# Fitting an antibody to a FeoA-like domain

How does an antibody hold a surface built largely from small, greasy side chains and stretches of backbone? Nonpolar groups need close company, yet any backbone amide or carbonyl buried along the way needs a hydrogen-bond partner to replace water. That is the problem posed by this site on a ferrous iron transporter FeoA-like domain-containing protein from Hyphomicrobiaceae.

Target sequence: MSAGGLPLAMAGTDERVKVVAVSGDQNDQRRLFDLGIVVGKELTVTQRQTDGRMVVALGDLRLALGVGVTRKILVVPVSDVETR

Starting antibody Fv: VH: QVQLQQSDAELVKPGASVKISCKASGYFFLQLLLHWAKQKPEQGLEWIGYINANDGETKYNEKFKGKATLTADKSSSTAYMQLNSLTSEDSAVYFCKRQGGDHWGQGTTLTVSS VL: DIQMTQSPASLSVSVGETVTITCRASENIYKLLAWYQQKQGKSPQLLVYAASRLEDGVPSRFSGSGSGTQYSLKINSLQSEDFGSYYCQHSYYTPHTFGGGTRLEIK

A model of the two together, with the target as the first chain:
């Protein structure tokens, strides 16, 4: 319960993931919420820098995420079998 | 910092209902799921379900469908669990828990006694 | 539902010993596994998340490992404050089931 998901920073390119939590402080949580990065949202990692910066697809949107942010978004893999 | 404050212990009769509260502070209530768990000494910990305060989505362990109802009040940052048709099998400690990190409520002891 | 089989159910050991507790999931849980310690009368406390990541403030004598369906919690050089109950829990798809628990007692 407390440790649902792995950091988005650990996801590979072209990996499809689902947000399960956002760590960090209340301001981080509010900021990511306002960007549409909320629990239940599916993301695809479209580009990945060696320093942990990423571009993710959020539906038709693409978002560039800094290193500090990709460590604060906790995700689970989205498999061929739907997550219940 | 992050706090989950649960309502006080309850002593109730069989057949009654109870509503346990979990007031959250120190984080953005709408961003993170709130889970509930039951603990009886013999049975260990059981996951009851969660609520997403943002959109009201809930998931329940099938064992607790019809027994437990999870709700949340955005304005007070408070989650609730209602337990219906109480029997002695419902006597336990109930915990709320925030998704992510080590943030548990202190537990609410429910005693169902005739 | 994903079943979590935790073993042993109980252990009686001495301070200074090394202990390993295991959890087996009925299917792949992709390292989405947490370990909790619980003292009598208290809320559970997180030790390890994501199978192997140590929660801040947890002593380094605790470590988690595993992947797929097999996971372990190891406690090196047991201290008197380590006695209590231990639970694993997966956080893959719901229900997020717990292992049956391991009661760790002083010999």
């Amino acid at each position: 319960m407390s440790a649902g998901g792995l950091p988005l920073a650990m996801a590979g390119t072209d990996e499809r993931v689902k947000v399960v939590a956002v760590s960090g402080d209340q301001n981080d949580q509010r900021r990511l919420f306002d960007l549409g990065i909320v629990v239940g949202k599916e993301l695809t990692v479209t580009q990945r820098q060696t320093d942990g910066r990423m571009v993710v697809a959020l539906g038709d949107l693409r978002l560039a995420l800094g290193v500090g942010v990709t460590r604060k978004i906790l995700v689970v893999p989205v498999s061929d079998v739907e997550t219940r | 910092q992050v706090q989950l404050q649960q309502s006080d212990a309850e002593l109730v009769k069989p057949g009654a209902s109870v509503k346990i509260s979990c007031k959250a502070s120190g984080y953005f209530f709408l961003q993170l799921l709130l889970h509930w768990a039951k603990q009886k000494p013999e049975q260990g910990l059981e996951w009851i379900g969660y609520i997403n305060a943002n959109d009201g989505e809930t998931k329940y362990n099938e064992k607790f469908k019809g027994k437990a109802t999870l709700t949340a009040d955005k304005s007070s940052s408070t989650a609730y669990m209602q337990l219906n048709s109480l029997t002695s099998e419902d006597s336990a400690v109930y915990f709320c828990k925030r998704q992510g990190g080590d943030h548990w409520g202190q537990g609410t002891t429910l005693t169902v006694s005739s | 539902d994903i079943q979590m089989t935790q073993s042993p159910a109980s252990l009686s050991v001495s301070v200074g010993e090394t202990v390993t507790i295991t959890c087996r999931a009925s299917e792949n849980i992709y390292k989405l596994l947490a370990w909790y310690q619980q003292k009598q009368g208290k809320s559970p406390q997180l030790l390890v998340y994501a199978a192997s990541r140590l929660e801040d403030g947890v002593p380094s004598r605790f470590s988690g490992s595993g992947s797929g369906t097999q996971y372990s919690l190891k406690i090196n050089s047991l201290q008197s404050e380590d006695f209590g109950s231990y639970y694993c829990q997966h956080s893959y798809y719901t229900p997020h089931t717990f292992g049956g628990g391991t009661r760790l007692e002083i010999k």

All structures and binding effects here come from computation, not experiment. Numbering runs sequentially along each chain, rather than following an antibody scheme. Antibody residues are labelled heavy or light, and each trial is compared with the parent, the best design so far.

## 1. Heavy Q99T

With heavy Q99T in CDR-H3, the antibody is predicted to grip the target more tightly than the parent does. The glutamine only grazes the target, whereas threonine packs against target Ala21. A short, branched side chain may fit this spot better, even though heavy Lys97 and Trp104 lose contact with target Met1. The edit is carried forward.

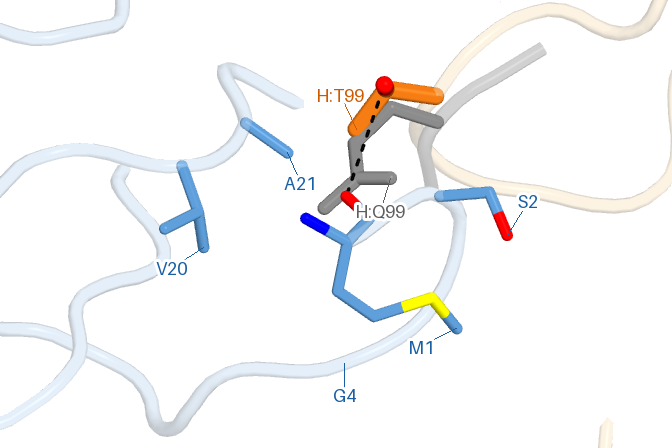
Heavy Q99T near target Met1, Gly4, Val20 and Ala21, with the old side chain gray, the new one orange and target residues blue. Each close-up shows one of several predicted models, with close polar atoms joined by dashes; the text counts only contacts that most of the models share.

## 2. Heavy G101P, light L32Y/H96W

Introducing heavy G101P and light L32Y/H96W increases predicted affinity. In CDR-H3, proline meets target Ser23, where glycine offered little. In CDR-L1, tyrosine keeps the leucine's contacts with target Gly5 and Val76 and adds Leu6 and Pro77. In CDR-L3, tryptophan reaches target Val76, which histidine did not hold. Broader nonpolar coverage plausibly helps, though no single edit can be credited. All three join the parent.

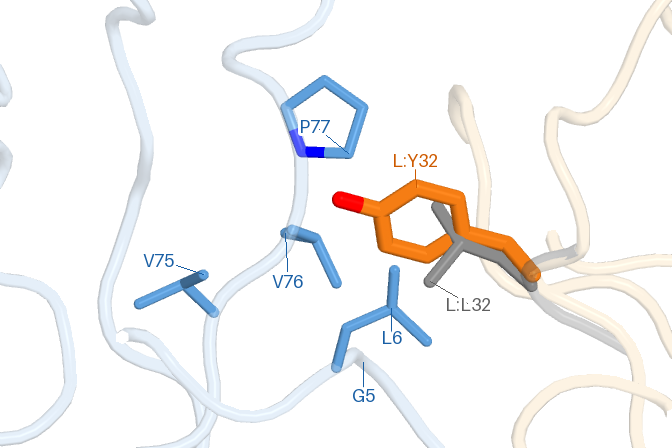
Light L32Y beside target Gly5, Leu6, Val76 and Pro77, with the old binder laid onto the new pose.

## 3. Heavy L32N

The calculations indicate that heavy L32N, in CDR-H1, strongly favors complex formation. The parent's leucine has no steady contact, while asparagine rests on target Ala21. Its neighbors gain backbone-to-backbone hydrogen bonds, heavy Gln31 with target Val22 and heavy Leu33 with target Val20, suggesting that the smaller residue lets the loop settle along the target's strand. Heavy Lys59 also gains a salt bridge to target Glu82. The edit is kept.

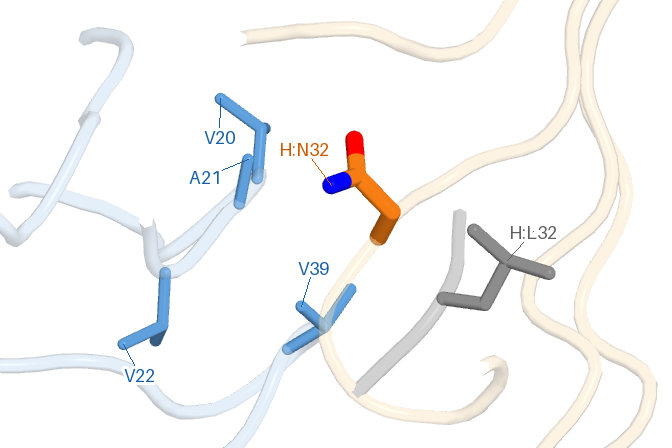
Heavy L32N beside target Val20, Ala21, Val22 and Val39.

## 4. Light R53E

Once light R53E is made in CDR-L2, the antibody should, by the model, hold about as tightly as the parent. Arginine and glutamate both lie against target Met10, so the contact probably uses their carbon stems rather than their charges. The parent stays.

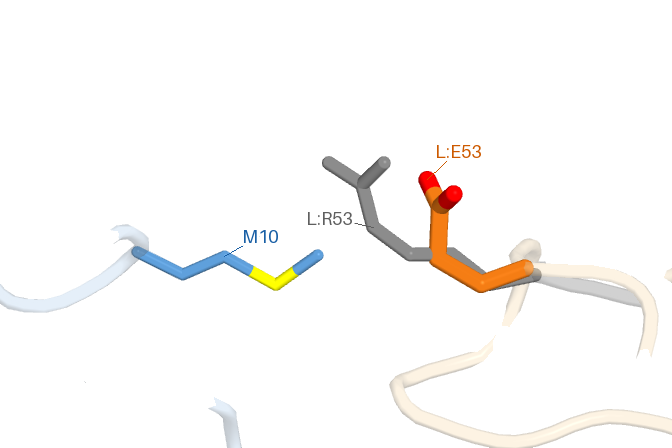
Light R53E beside target Met10.

## 5. Heavy K59E, light A34V/T94Q

Adding heavy K59E and light A34V/T94Q lowers predicted affinity. The charge reversal in CDR-H2 removes the salt bridge to target Glu82. The CDR-L1 valine presses on target Ala3, which alanine only brushed, while heavy Thr99 loses a backbone bond to target Gly4. Light position 94, in CDR-L3, stays out of contact. Repulsion or crowding could be responsible, and the set is dropped.

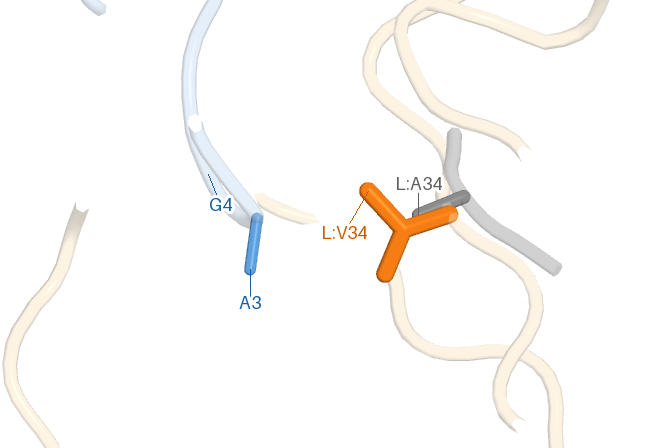
Light A34V beside target Ala3 and Gly4.

## 6. Heavy E57D

Heavy E57D, in CDR-H2, is computed to be neutral toward complex formation. Glutamate forms a salt bridge with target Lys18, which the shorter aspartate does not maintain. That ion pair seems to contribute little, as is common where water competes. The parent is unchanged.

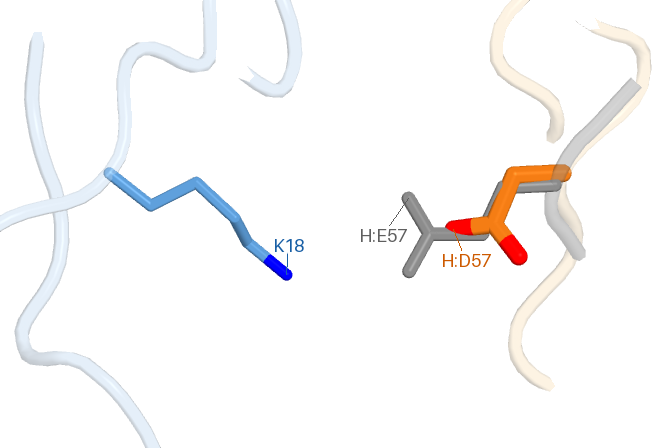
Heavy E57D near target Lys18.

## 7. Heavy A53P/N54Y/E57D

With heavy A53P/N54Y/E57D, all in CDR-H2, the expected grip is about the parent's. Tyrosine keeps the asparagine's contact with target Phe33 and adds Val38, while position 53 stays off the target. The salt bridges to target Lys18 and Glu82 both disappear, though heavy Tyr50 now hydrogen-bonds to that lysine. These changes may cancel or each be minor. None is kept.

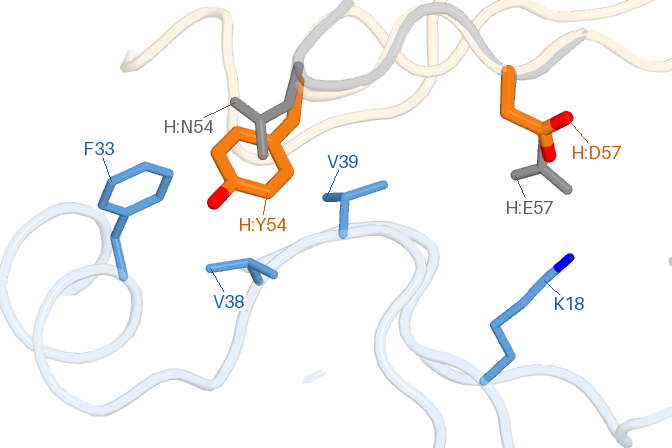
Heavy N54Y/E57D with target Lys18, Phe33, Val38 and Val39.

## 8. Light P95W

Introducing light P95W into CDR-L3 decreases modelled affinity. Neither residue steadily touches the target, so the effect looks indirect. Replacing a loop-shaping proline with a bulky ring may shift the fit: heavy Asn32, Lys59 and Thr99 lose contacts with target Ala21, Glu82 and Ala3, respectively. Proline stays.

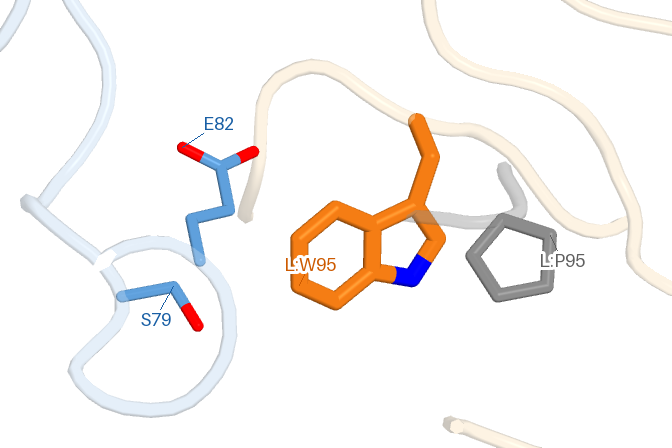
Light P95W near target Ser79 and Glu82, with the old binder laid onto the new pose.

## 9. Heavy Q31V/L33F/P101V

The calculations indicate that heavy Q31V/L33F/P101V strongly disfavors the complex. In CDR-H1, glutamine packs on target Val22, Gln29 and Phe33 and hydrogen-bonds to the backbone of target Gln29, Ile37 and Val39. Valine, lacking the amide, keeps only the backbone pairing with target Val22.

Phenylalanine touches more than leucine did, but the CDR-H3 valine gives up proline's packing on target Met1 and Ser23, and heavy Phe28 loses contacts with the target's helix. The missing amide is a likely cause, though it is not tested alone. The set is discarded.

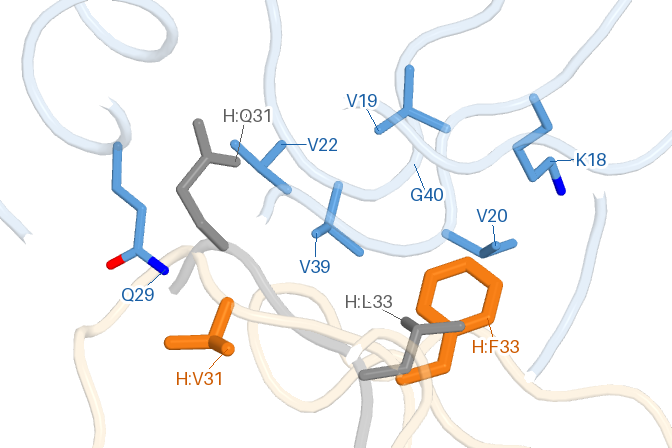
Heavy Q31V/L33F among target Lys18, Val20, Val22, Gln29 and Val39.

## 10. Heavy L30G/L33N, light Y32F

Once heavy L30G/L33N and light Y32F are made, the predicted grip is far looser than the parent's. No reliable pose emerges, so the new contacts are unknown. In the parent's CDR-H1, heavy Leu30 covers target Phe33 and heavy Leu33 covers target Val20 and Val39. Removing both greasy side chains could be costly, but the lost CDR-L1 tyrosine hydroxyl cannot be excluded. The parent stands.

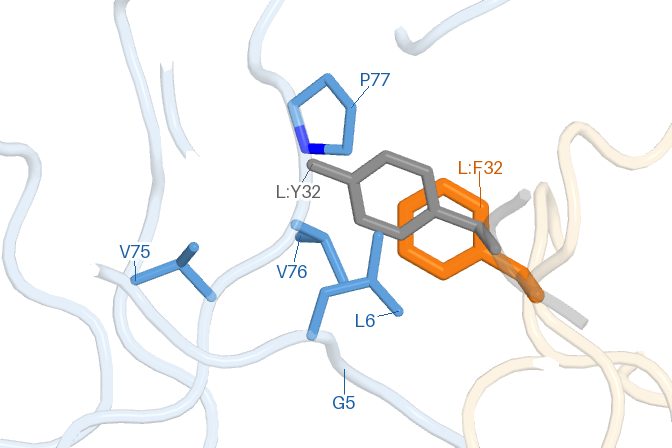
Light Y32F with target Gly5, Leu6, Val76 and Pro77.

## 11. Heavy K97W/D102E, light Y92T

Introducing heavy K97W/D102E and light Y92T sharply reduces predicted affinity. In CDR-H3, tryptophan finds no steady contact where lysine skimmed target Ala3, and glutamate preserves aspartate's backbone bond to target Met1. The CDR-L3 threonine, like tyrosine, meets target Pro77. Farther off, heavy Gln31 and Asn32 release target Val22 and Ala21, hinting that added bulk displaces CDR-H1. These edits are left behind.

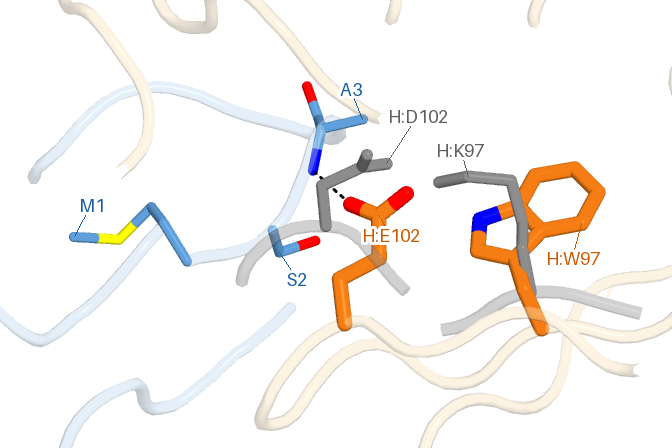
Heavy K97W/D102E near target Met1, Ser2 and Ala3.

## 12. Heavy N54Y

On its own, heavy N54Y is calculated to be neutral toward complex formation. The CDR-H2 tyrosine again adds target Val38 to asparagine's contact with target Phe33. The extra packing apparently earns little, so asparagine remains.

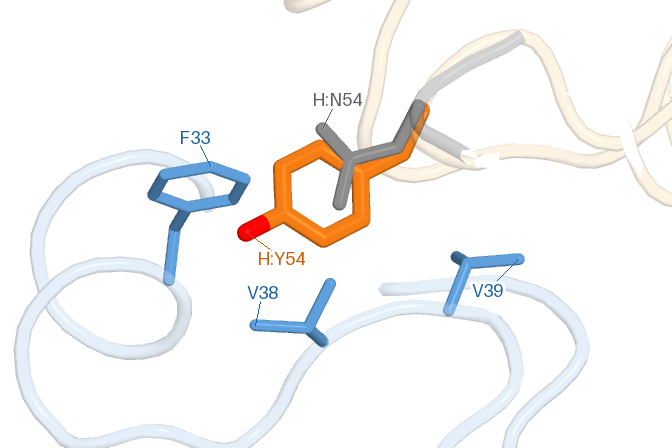
Heavy N54Y beside target Phe33, Val38 and Val39.

## 13. Heavy L34Y

With heavy L34Y in CDR-H1, the antibody is expected to hold on about as well as the parent. Neither side chain steadily contacts the target. Heavy Asn32 leaves target Ala21 and heavy Leu33 loses its backbone bond to target Val20, and the contacts do not explain why this is tolerated. The edit is not adopted.

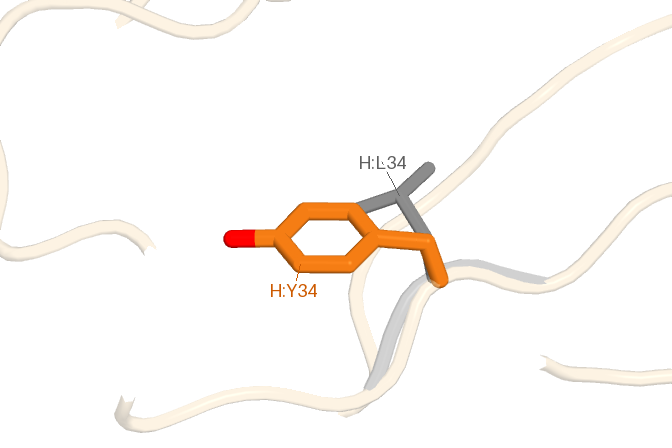
Heavy L34Y, with no target residue close enough to draw.

## 14. Light Y93M

Introducing light Y93M into CDR-L3 leaves predicted affinity essentially unchanged. Tyrosine lies across target Pro77, Ser79 and Val81, while methionine makes no lasting contact. The salt bridge from heavy Lys59 to target Glu82 also goes, suggesting that this edge of the site matters little. Tyrosine is retained.

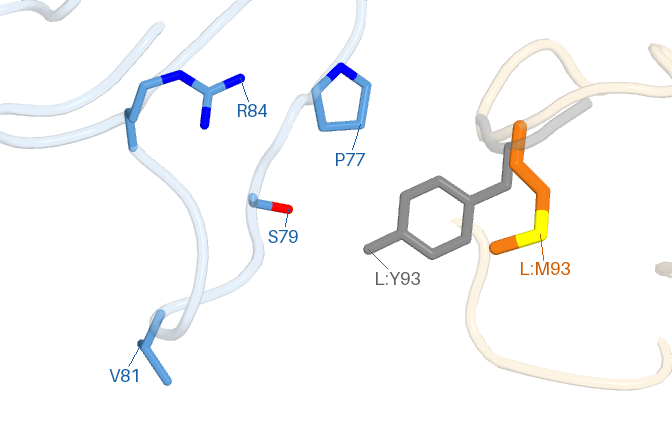
Light Y93M near target Pro77, Ser79, Val81 and Arg84.

## 15. Light S91R

The calculations indicate that light S91R, in CDR-L3, disfavors complex formation. Both residues touch target Gly4, but only serine hydrogen-bonds to the backbone of target Gly5. Heavy Thr99 and Asp102 also lose backbone bonds to target Ala3 and Met1, respectively. The long, charged arginine probably crowds the target's N-terminal tail, and serine stays.

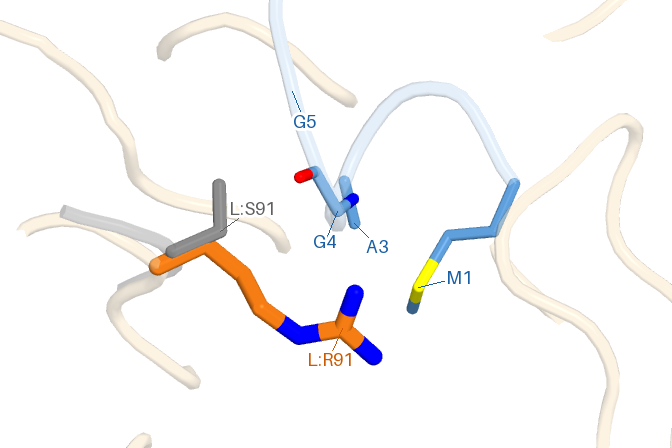
Light S91R near target Met1, Ala3, Gly4 and Gly5.

## 16. Light R53W

Once light R53W is made, the modelled grip is about as tight as the parent's. Tryptophan rests on target Met10, as arginine and glutamate do. This CDR-L2 position appears indifferent to charge and aromatic bulk alike, and the parent carries on.

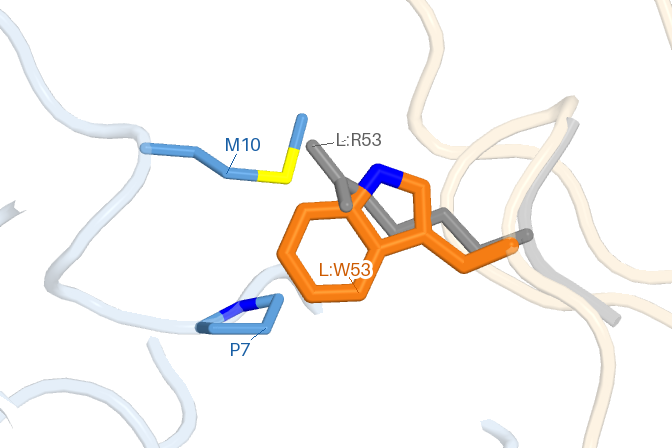
Light R53W beside target Pro7 and Met10.

## 17. Light Y49T

Introducing light Y49T into the framework has little effect on predicted affinity. Tyrosine packs on target Met1 and Ser2. Threonine keeps the first contact and trades the second for a hydrogen bond to that serine's backbone, perhaps an even exchange. The edit is not kept.

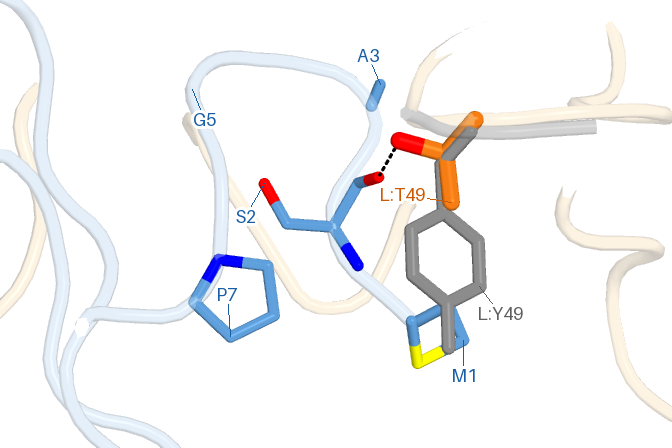
Light Y49T near target Met1, Ser2, Ala3, Gly5 and Pro7.

## 18. Heavy F28L/G100S, light Y49E

Together, heavy F28L/G100S and light Y49E are computed to disfavor the complex. In CDR-H1, leucine keeps phenylalanine's contacts with target Gln29 and Arg30 but swaps Phe33 for Gln26. The CDR-H3 serine and framework glutamate add hydrogen bonds to the backbone of target Met1 and Ser2, respectively. Lost aromatic packing or crowding at the former glycine may outweigh those bonds, but the causes cannot be separated. The set is dropped.

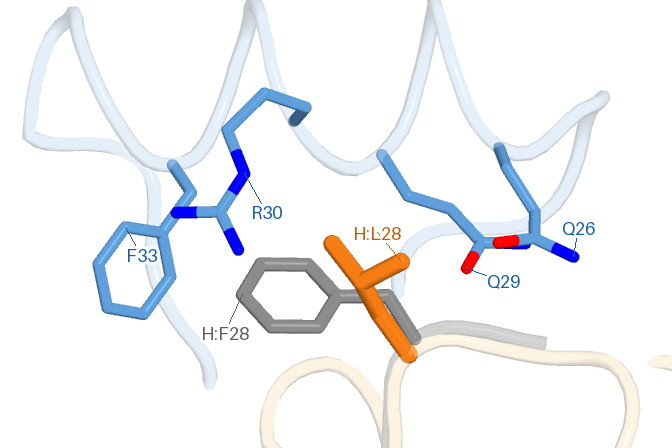
Heavy F28L beside target Gln26, Gln29, Arg30 and Phe33.

## What this target wants

The best design is the one from trial 3, carrying heavy L32N/Q99T/G101P and light L32Y/H96W. It has a confidently modelled interface and is predicted to bind far better than the start.

Final sequence: VH: QVQLQQSDAELVKPGASVKISCKASGYFFLQNLLHWAKQKPEQGLEWIGYINANDGETKYNEKFKGKATLTADKSSSTAYMQLNSLTSEDSAVYFCKRTGPDHWGQGTTLTVSS VL: DIQMTQSPASLSVSVGETVTITCRASENIYKYLAWYQQKQGKSPQLLVYAASRLEDGVPSRFSGSGSGTQYSLKINSLQSEDFGSYYCQHSYYTPWTFGGGTRLEIK

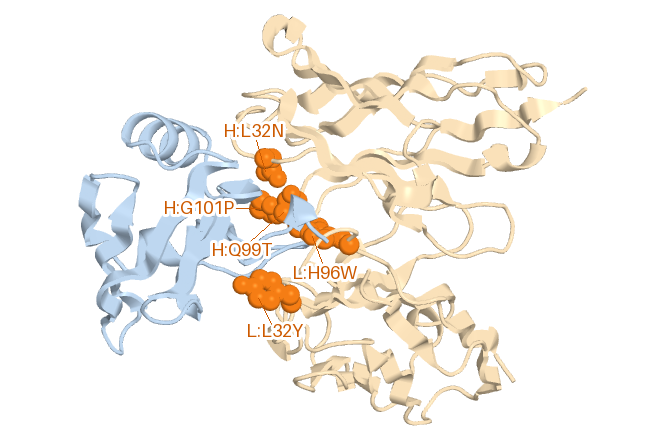
The final complex, with the target pale blue, the binder pale orange and side chains that differ from the start as orange spheres.

The predictions favor a CDR-H1 that lies along the target's strand from Val20 to Val22, with compact asparagine at heavy 32 and threonine at heavy 99 against target Ala21. Evidence from grouped edits also supports glutamine at heavy 31 to satisfy target backbone, and nonpolar side chains at heavy 28, 30 and 33 to cover target Phe33, Val20 and Val39. It likewise supports proline at heavy 101 and aromatic rings at light 32 and 96, around target Val76.

Beside the target's N-terminal tail, the predictions favor a small hydrogen-bonding residue at light 91, and behind the interface they favor proline at light 95. They caution against bulk at either position, possibly also at heavy 97, and against stripping CDR-H1 of its amide or greasy contacts. Heavy 54 and 57 and light 49, 53 and 93 tolerate the single edits tried, with no predicted gain in binding.